# Side-chain changes in a minibinder against C.ClaIP

The target is C.ClaIP from Bacillales, possibly a single domain of it: MIIRSMKNDNDVILTQEIKRIEFQKAFGKNIKRLRQQQELTQDRLGYLAELDRSYIGGIERGERNVCLSNIKRIADALKVSVNDLFNFKEATTYEELCTND

The starting design is a 73-residue helical minibinder: DDYYKRKFNELTEEVFTKYEEYKESADGEDREDIYRFYRVIIRILKLAYRALQQGNYEKVEKLFKLIEDILED

Predicted structure:
Amino acid sequence: MIIRSMKNDNDVILTQEIKRIEFQKAFGKNIKRLRQQQELTQDRLGYLAELDRSYIGGIERGERNVCLSNIKRIADALKVSVNDLFNFKEATTYEELCTND
Amino acid sequence: DDYYKRKFNELTEEVFTKYEEYKESADGEDREDIYRFYRVIIRILKLAYRALQQGNYEKVEKLFKLIEDILED
Repeated sequence: MIIRSMKNDNDVILTQEIKRIEFQKAFGKNIKRLRQQQELTQDRLGYLAELDRSYIGGIERGERNVCLSNIKRIADALKVSVNDLFNFKEATTYEELCTND
Repeated sequence: DDYYKRKFNELTEEVFTKYEEYKESADGEDREDIYRFYRVIIRILKLAYRALQQGNYEKVEKLFKLIEDILED
């Protein structure tokens, strides 16, 4: 059964936004893990990356759409590769908020 | 049921409290990311409210769980 025509545009857009937020949260959790493994505070990581402590906190909470240059700054500050920042699994299986059928 | 209404109110207050807290610590373009993040959560809350008015408590619980997972530090 074809399901695209059963969704309204608002539900599809919201589902896509939730998926992006869950990705951002998974990314932020991995940065938090790497930071804590090095016993760094958010303030110290911010200092090393030349980013605000509040910006680091927002990244770790999944609130930020982090630009590529800041991703590189964080990788350098943590002394890991950019690939290491993305070494996480998206642990959440998305559930449709409104039916697809 | 009063349980789901109370939980809805509690989640709504938590969302707005966190929004105000993190908005205060951001500036300029950084605030736009925060606005978009919490706007999505508000839309989920609106769906939860509609489900609550319809008595669809299974859907309410799923939507509450989603909000709680998104807000988890």

The site on the target combines a nonpolar patch (Leu14, Ile18, Ile21, Tyr94, Leu97), charged helical residues (including Glu17, Lys25, Arg53 and Arg61) and a loop from Gly62 to Asn65. All structures and binding effects described here are computed, and none has been measured. Each step alters the binder and is compared with the working design, the best so far.

## 1. V40T

Val40, in binder helix 2, rests against the target's Glu17 and Ile21. Introduced into this binder, V40T is predicted to be neutral for binding. Threonine keeps these contacts, probably because it shares valine's branched shape.

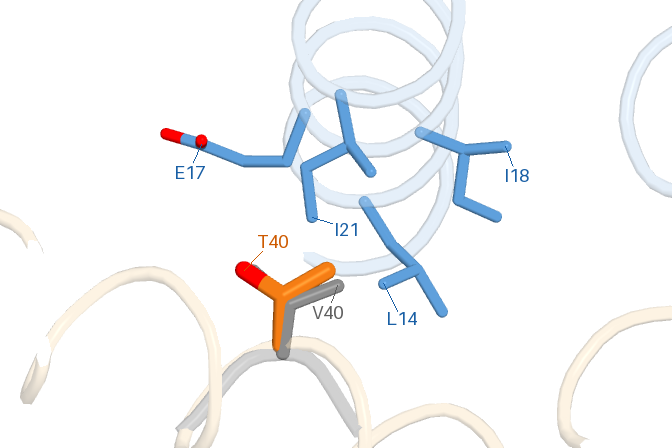
V40T, with the old side chain gray, the new one orange and the target's Leu14, Glu17, Ile18 and Ile21 blue. Each close-up shows one of several predicted models, with close polar atoms joined by dashes; the text goes by what most predictions agree on, which may be fewer bonds.

## 2. F37S

Phe37, in helix 2, lies against the target's Ile21, Gly62 and Glu63. The predicted change in binding for F37S is a large decrease. No reliable complex emerges, suggesting that little serine cannot replace a ring spanning the target's helix and loop.

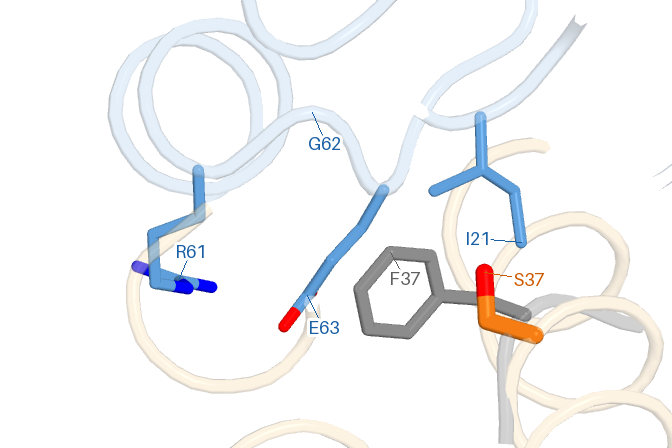
F37S, overlaid on the working design's pose, near target Ile21, Gly62 and Glu63.

## 3. Y22E

Tyr22, in helix 1, leans on the target's Arg61 and Glu63. Under Y22E, predicted affinity holds steady. The glutamate forms a salt bridge with Arg61 but sits close to the like-charged Glu63, so attraction and repulsion may cancel.

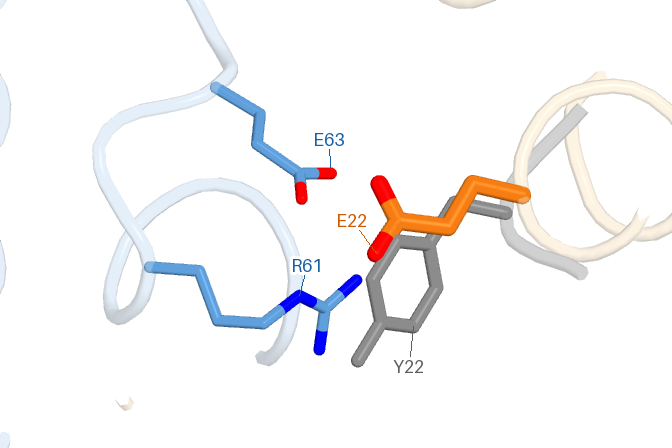
Y22E beside target Arg61 and Glu63.

## 4. Y22F, Y38A and D69E

Tyr22 contacts the target's Arg61 and Glu63, Tyr38 in helix 2 hydrogen-bonds to that same glutamate, and Asp69 in helix 3 grazes target Lys25. Together these swaps are a major predicted setback, leaving the binder's placement uncertain. Losing Tyr38's ring and hydroxyl is a plausible cause, but no swap is isolated.

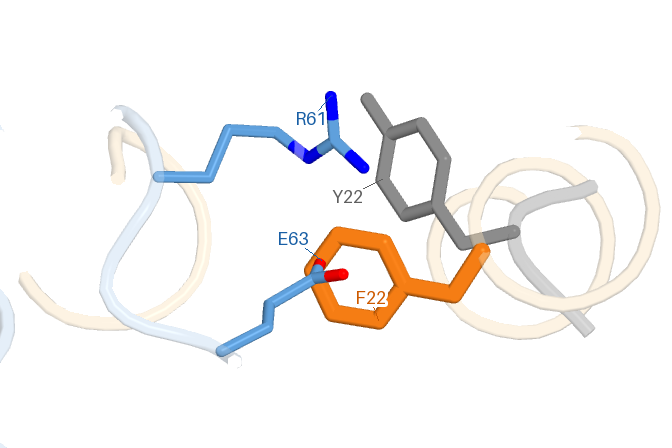
Y22F, overlaid on the working design's pose, near target Arg61 and Glu63.

## 5. L66I

Leu66, in helix 3, touches the target's Ile18. L66I brings essentially no change in computed binding. Isoleucine retains that contact and reaches target Tyr94, while binder Ile44 picks up target Leu14. Either greasy shape seems to fit, and the leucine stays.

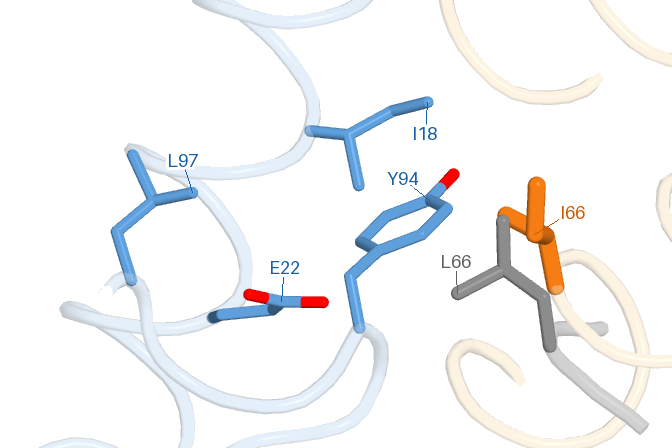
L66I among target Ile18, Glu22, Tyr94 and Leu97.

## 6. L63E

Leu63, in helix 3, sits against the target's Leu97. Under L63E, predicted affinity falls sharply. The complex cannot be modelled reliably, perhaps because a carboxylate gives up water beside leucine and gains no partner.

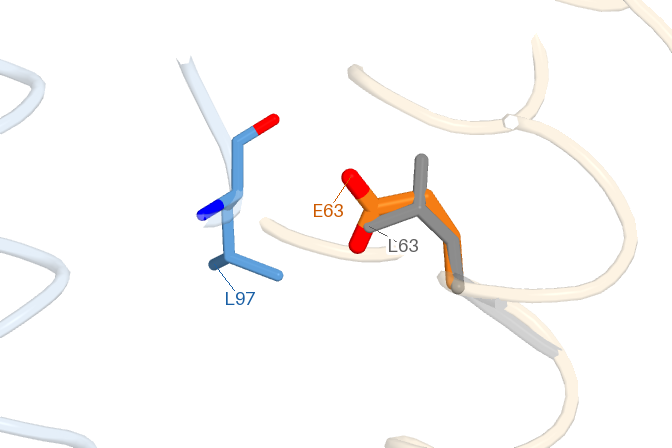
L63E, overlaid on the working design's pose, near target Leu97.

## 7. D33K, F37M and I70R

Asp33, in helix 2, contacts the target's Arg64 and hydrogen-bonds to its Asn65 backbone. Phe37 spans target Ile21 and the loop, while Ile70, in helix 3, meets target Ile21 and Lys25. The combination is a severe setback for predicted binding, with no dependable arrangement. It removes a ring and brings positive charges near the target's basic residues, and any of these changes could be responsible.

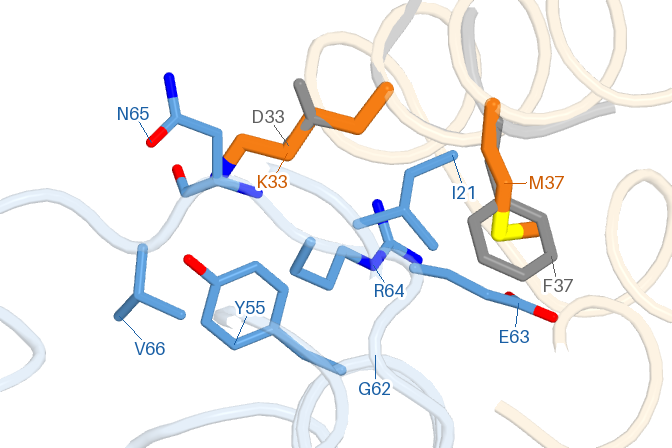
F37M and D33K, overlaid on the working design's pose, near target Ile21 and Gly62 to Asn65.

## 8. R43F

Arg43, in helix 2, touches the target's Leu14 and hydrogen-bonds to its Asn10 backbone. The predicted change for R43F is a decrease in binding. Phenylalanine keeps the Leu14 contact but cannot donate the hydrogen bond, which may explain the decline. Elsewhere, binder Ser25 and Leu66 lose contacts while Val40 and Glu72 gain them.

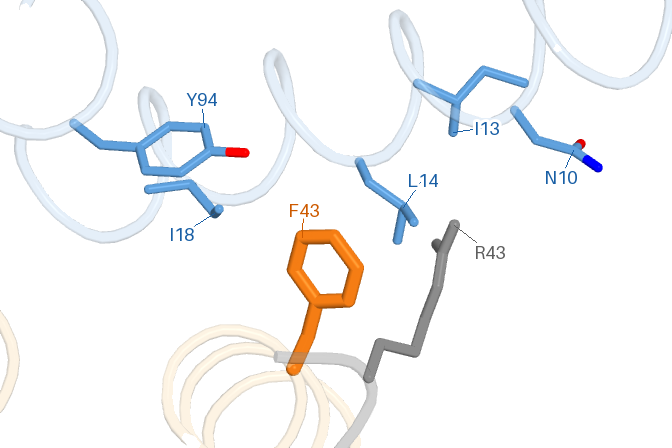
R43F near target Asn10, Ile13 and Leu14.

## 9. L63V

This step returns to Leu63, which rests on the target's Leu97. Under L63V, modelled affinity stays about level. Valine only brushes Leu97, while binder Leu47 gains target Leu14 and binder Glu72 pairs with target Lys29. Position 63 apparently tolerates a smaller nonpolar group far better than an acid.

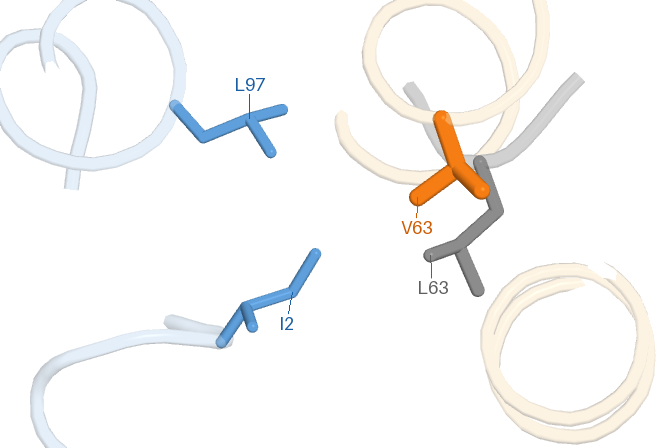
L63V with target Ile2 and Leu97.

## 10. R31L, F37W and E72F

Arg31, in helix 2, grazes the target's Arg64, Phe37 covers its Ile21, Gly62 and Glu63, and Glu72 in the binder's tail makes a backbone hydrogen bond with target Lys25. These swaps are predicted to be a large setback, and no trustworthy pose results. Tryptophan may be too bulky here, though the other swaps could contribute.

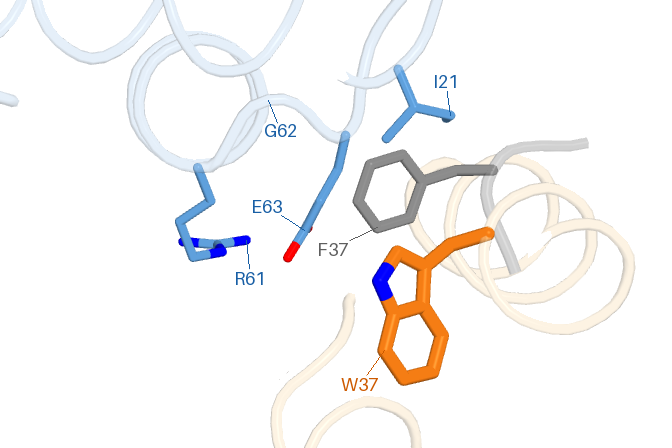
F37W near target Ile21, Arg61, Gly62 and Glu63.

## 11. D33E, K62D and D69E

Asp33 engages the target's Arg64 and Asn65, while Lys62 and Asp69 in helix 3 lightly touch its Glu95 and Lys25, respectively. Computed binding shows a steep decrease, and the binder's position is unresolved. A longer side chain at 33 might miss the Asn65 backbone, or an acid at 62 might repel Glu95, but these effects cannot be separated.

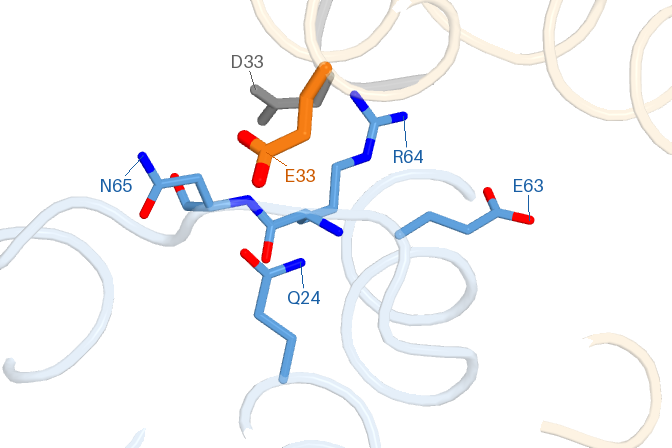
D33E, overlaid on the working design's pose, near target Glu63, Arg64 and Asn65.

## 12. S25E

Ser25, in helix 1, makes a backbone hydrogen bond with the target's Ser54. Under S25E, predicted affinity goes up, and the variant becomes the working design. The glutamate lies against Ser54 and forms salt bridges with target Arg53 and Arg61. Its reach and charge probably suit this basic patch better than short, neutral serine.

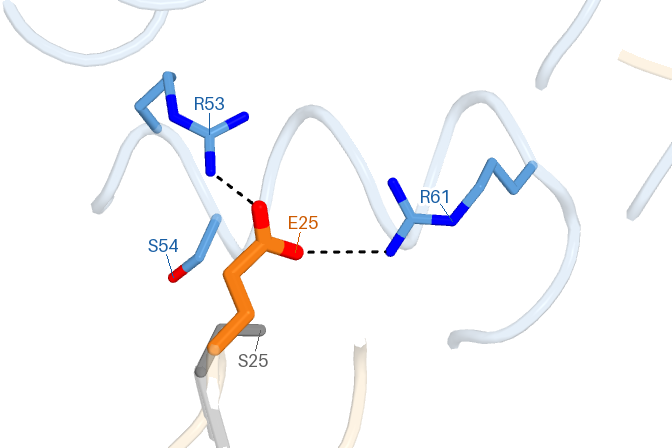
S25E with target Arg53, Ser54 and Arg61.

## 13. F37R, L63M and D73W

Phe37 still rests on the target's Ile21 and loop, Leu63 now only skims its Leu97, and the terminal Asp73 grazes its Lys32 and Arg61. Introduced together, the swaps are a heavy predicted setback, yielding no credible complex. Placing arginine's charge against Ile21 is a likely cost, although it is not tested alone.

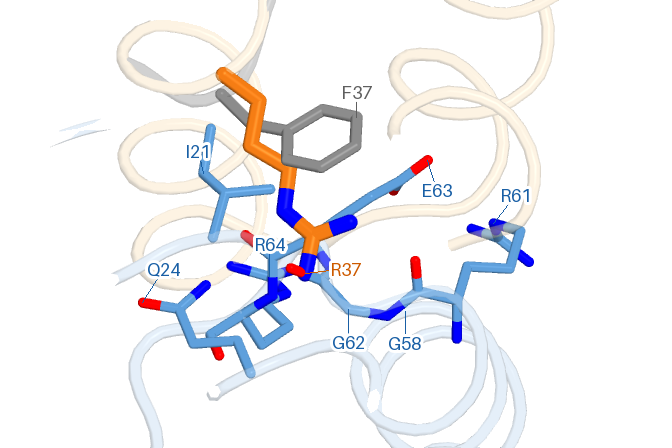
F37R, overlaid on the working design's pose, near target Ile21 and Arg61 to Arg64.

## 14. Y22R, L47I and K59R

Tyr22 lies on the target's Arg61 and Glu63, Leu47 in helix 2 brushes its Leu14, and Lys59 in helix 3 has no stable partner. The predicted change in binding is negligible, so the swaps are not retained. Binder Arg22 pairs with Glu63 but approaches the like-charged Arg61, mirroring step 3: either charge apparently meets both attraction and repulsion. The other new side chains make only glancing contact.

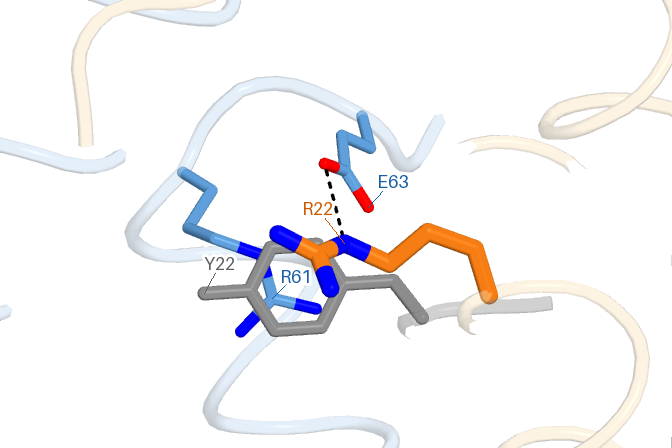
Y22R beside target Arg61 and Glu63.

## 15. I70L

Ile70 touches the target's Ile21 and makes a backbone hydrogen bond with its Lys25. Under I70L, computed affinity rises, and the swap joins S25E in the working design. Leucine keeps these contacts and adds target Glu22. Branching farther from the backbone may let helix 3 seat better. Binder Val40 also gains target Ile18, Leu63 reaches target Tyr94, and Arg43 forms a salt bridge with target Glu17.

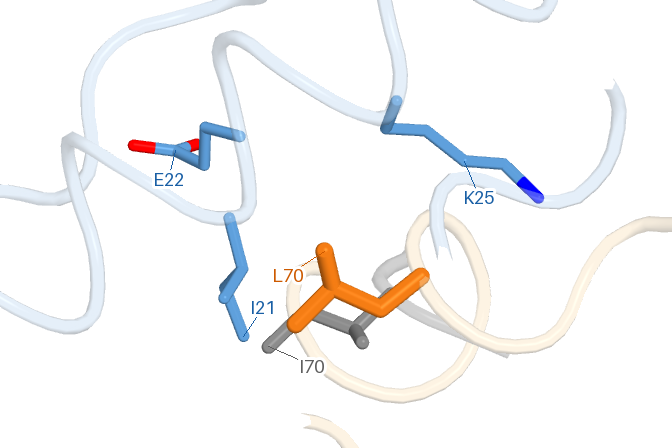
I70L against target Ile21, Glu22 and Lys25.

## 16. V40T, I42L and K46D

Val40 now touches the target's Glu17, Ile18 and Ile21, whereas its helix 2 neighbours Ile42 and Lys46 have no lasting target contact. The set is a predicted improvement for binding, and all three swaps enter the working design. Thr40 keeps valine's partners, Leu42 and Asp46 gain none, and binder Asp30 and Asp33 loosen their hold on target Arg64. The contacts do not explain the gain, and V40T alone was neutral in the starting design.

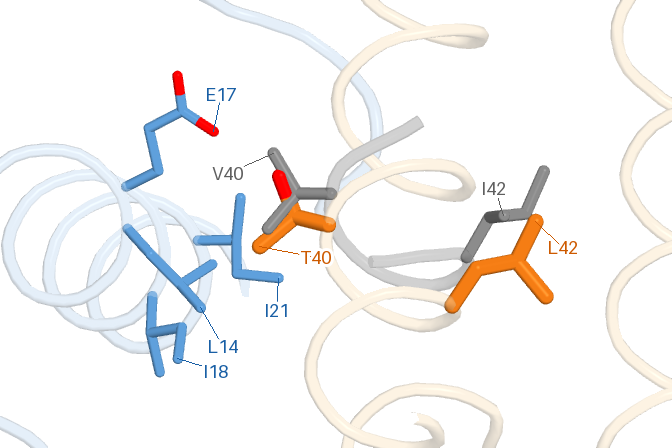
V40T and I42L, with target Leu14, Glu17, Ile18 and Ile21.

## 17. D69N, L71G and D73L

Asp69 now forms a salt bridge with the target's Lys29, Leu71 grazes its Lys25, and Asp73 makes a backbone hydrogen bond with its Lys32. The predicted change in binding is a large decrease. Asn69 only skims Lys25, Gly71 and Leu73 have no stable partners, and contacts shift along helix 2, where Asp30 loses its salt bridge to target Arg64. Removing acids near lysines and adding a flexible glycine may together loosen this end of the binder.

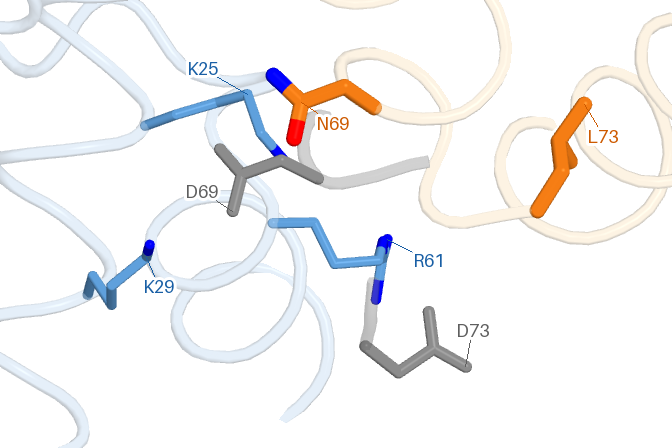
D69N and D73L, with target Lys25, Lys29 and Arg61.

## 18. I34V

Ile34, in helix 2, rests on the target's Glu63 and Arg64. Under I34V, predicted affinity is essentially unchanged, and isoleucine stays. Valine keeps the same partners, suggesting that the extra carbon matters little.

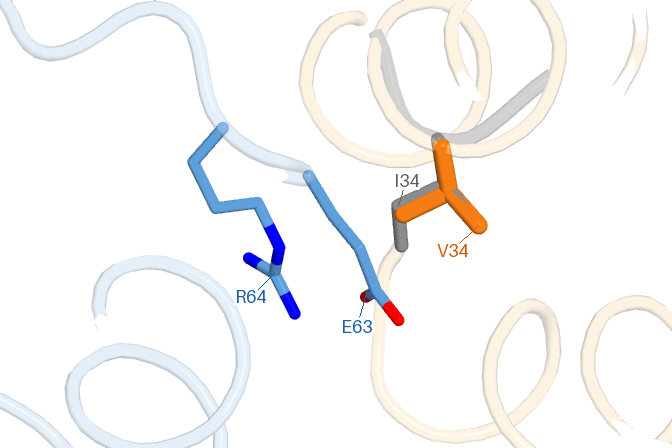
I34V beside target Glu63 and Arg64.

## The resulting design and what the target favors

The best design carries S25E, V40T, I42L, K46D and I70L: DDYYKRKFNELTEEVFTKYEEYKEEADGEDREDIYRFYRTILRILDLAYRALQQGNYEKVEKLFKLIEDLLED

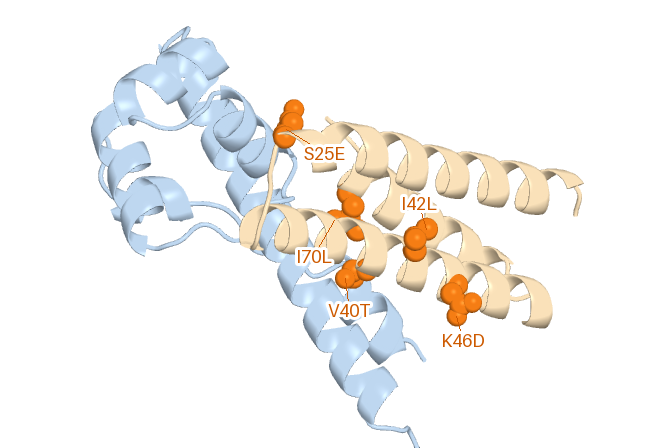
The whole final complex, with the target pale blue, the binder pale orange and side chains that differ from the start as orange spheres.

This design is predicted to bind far better than the start, and its interface is modelled with confidence.

The predictions favor a largely nonpolar centre. Binder Phe37 spans the target's Ile21 and loop, and every variant replacing it fares much worse, although only serine is tried alone. Leucine is preferred to isoleucine at binder position 70. Binder Ile44, Leu47, Leu63 and Leu66 cover the patch formed by target Leu14, Ile18, Tyr94 and Leu97. Modest changes of shape are tolerated at binder positions 34, 40, 63 and 66.

Around this centre, the models favor complementary polar groups: glutamate at binder position 25 for target Arg53 and Arg61, and arginine at 43 near target Glu17. The final design also pairs Asp30, Lys59 and Asp69 with the target's Arg64, Asp101 and Lys29, respectively, and Tyr38 with its Glu63, though none is tested alone. Neither charge offers a predicted gain at binder position 22.

The changes to avoid, according to these predictions, are shrinking Phe37, placing an acid at 63, trading Arg43 for phenylalanine, and stripping the acids from the binder's C-terminal end while introducing glycine there.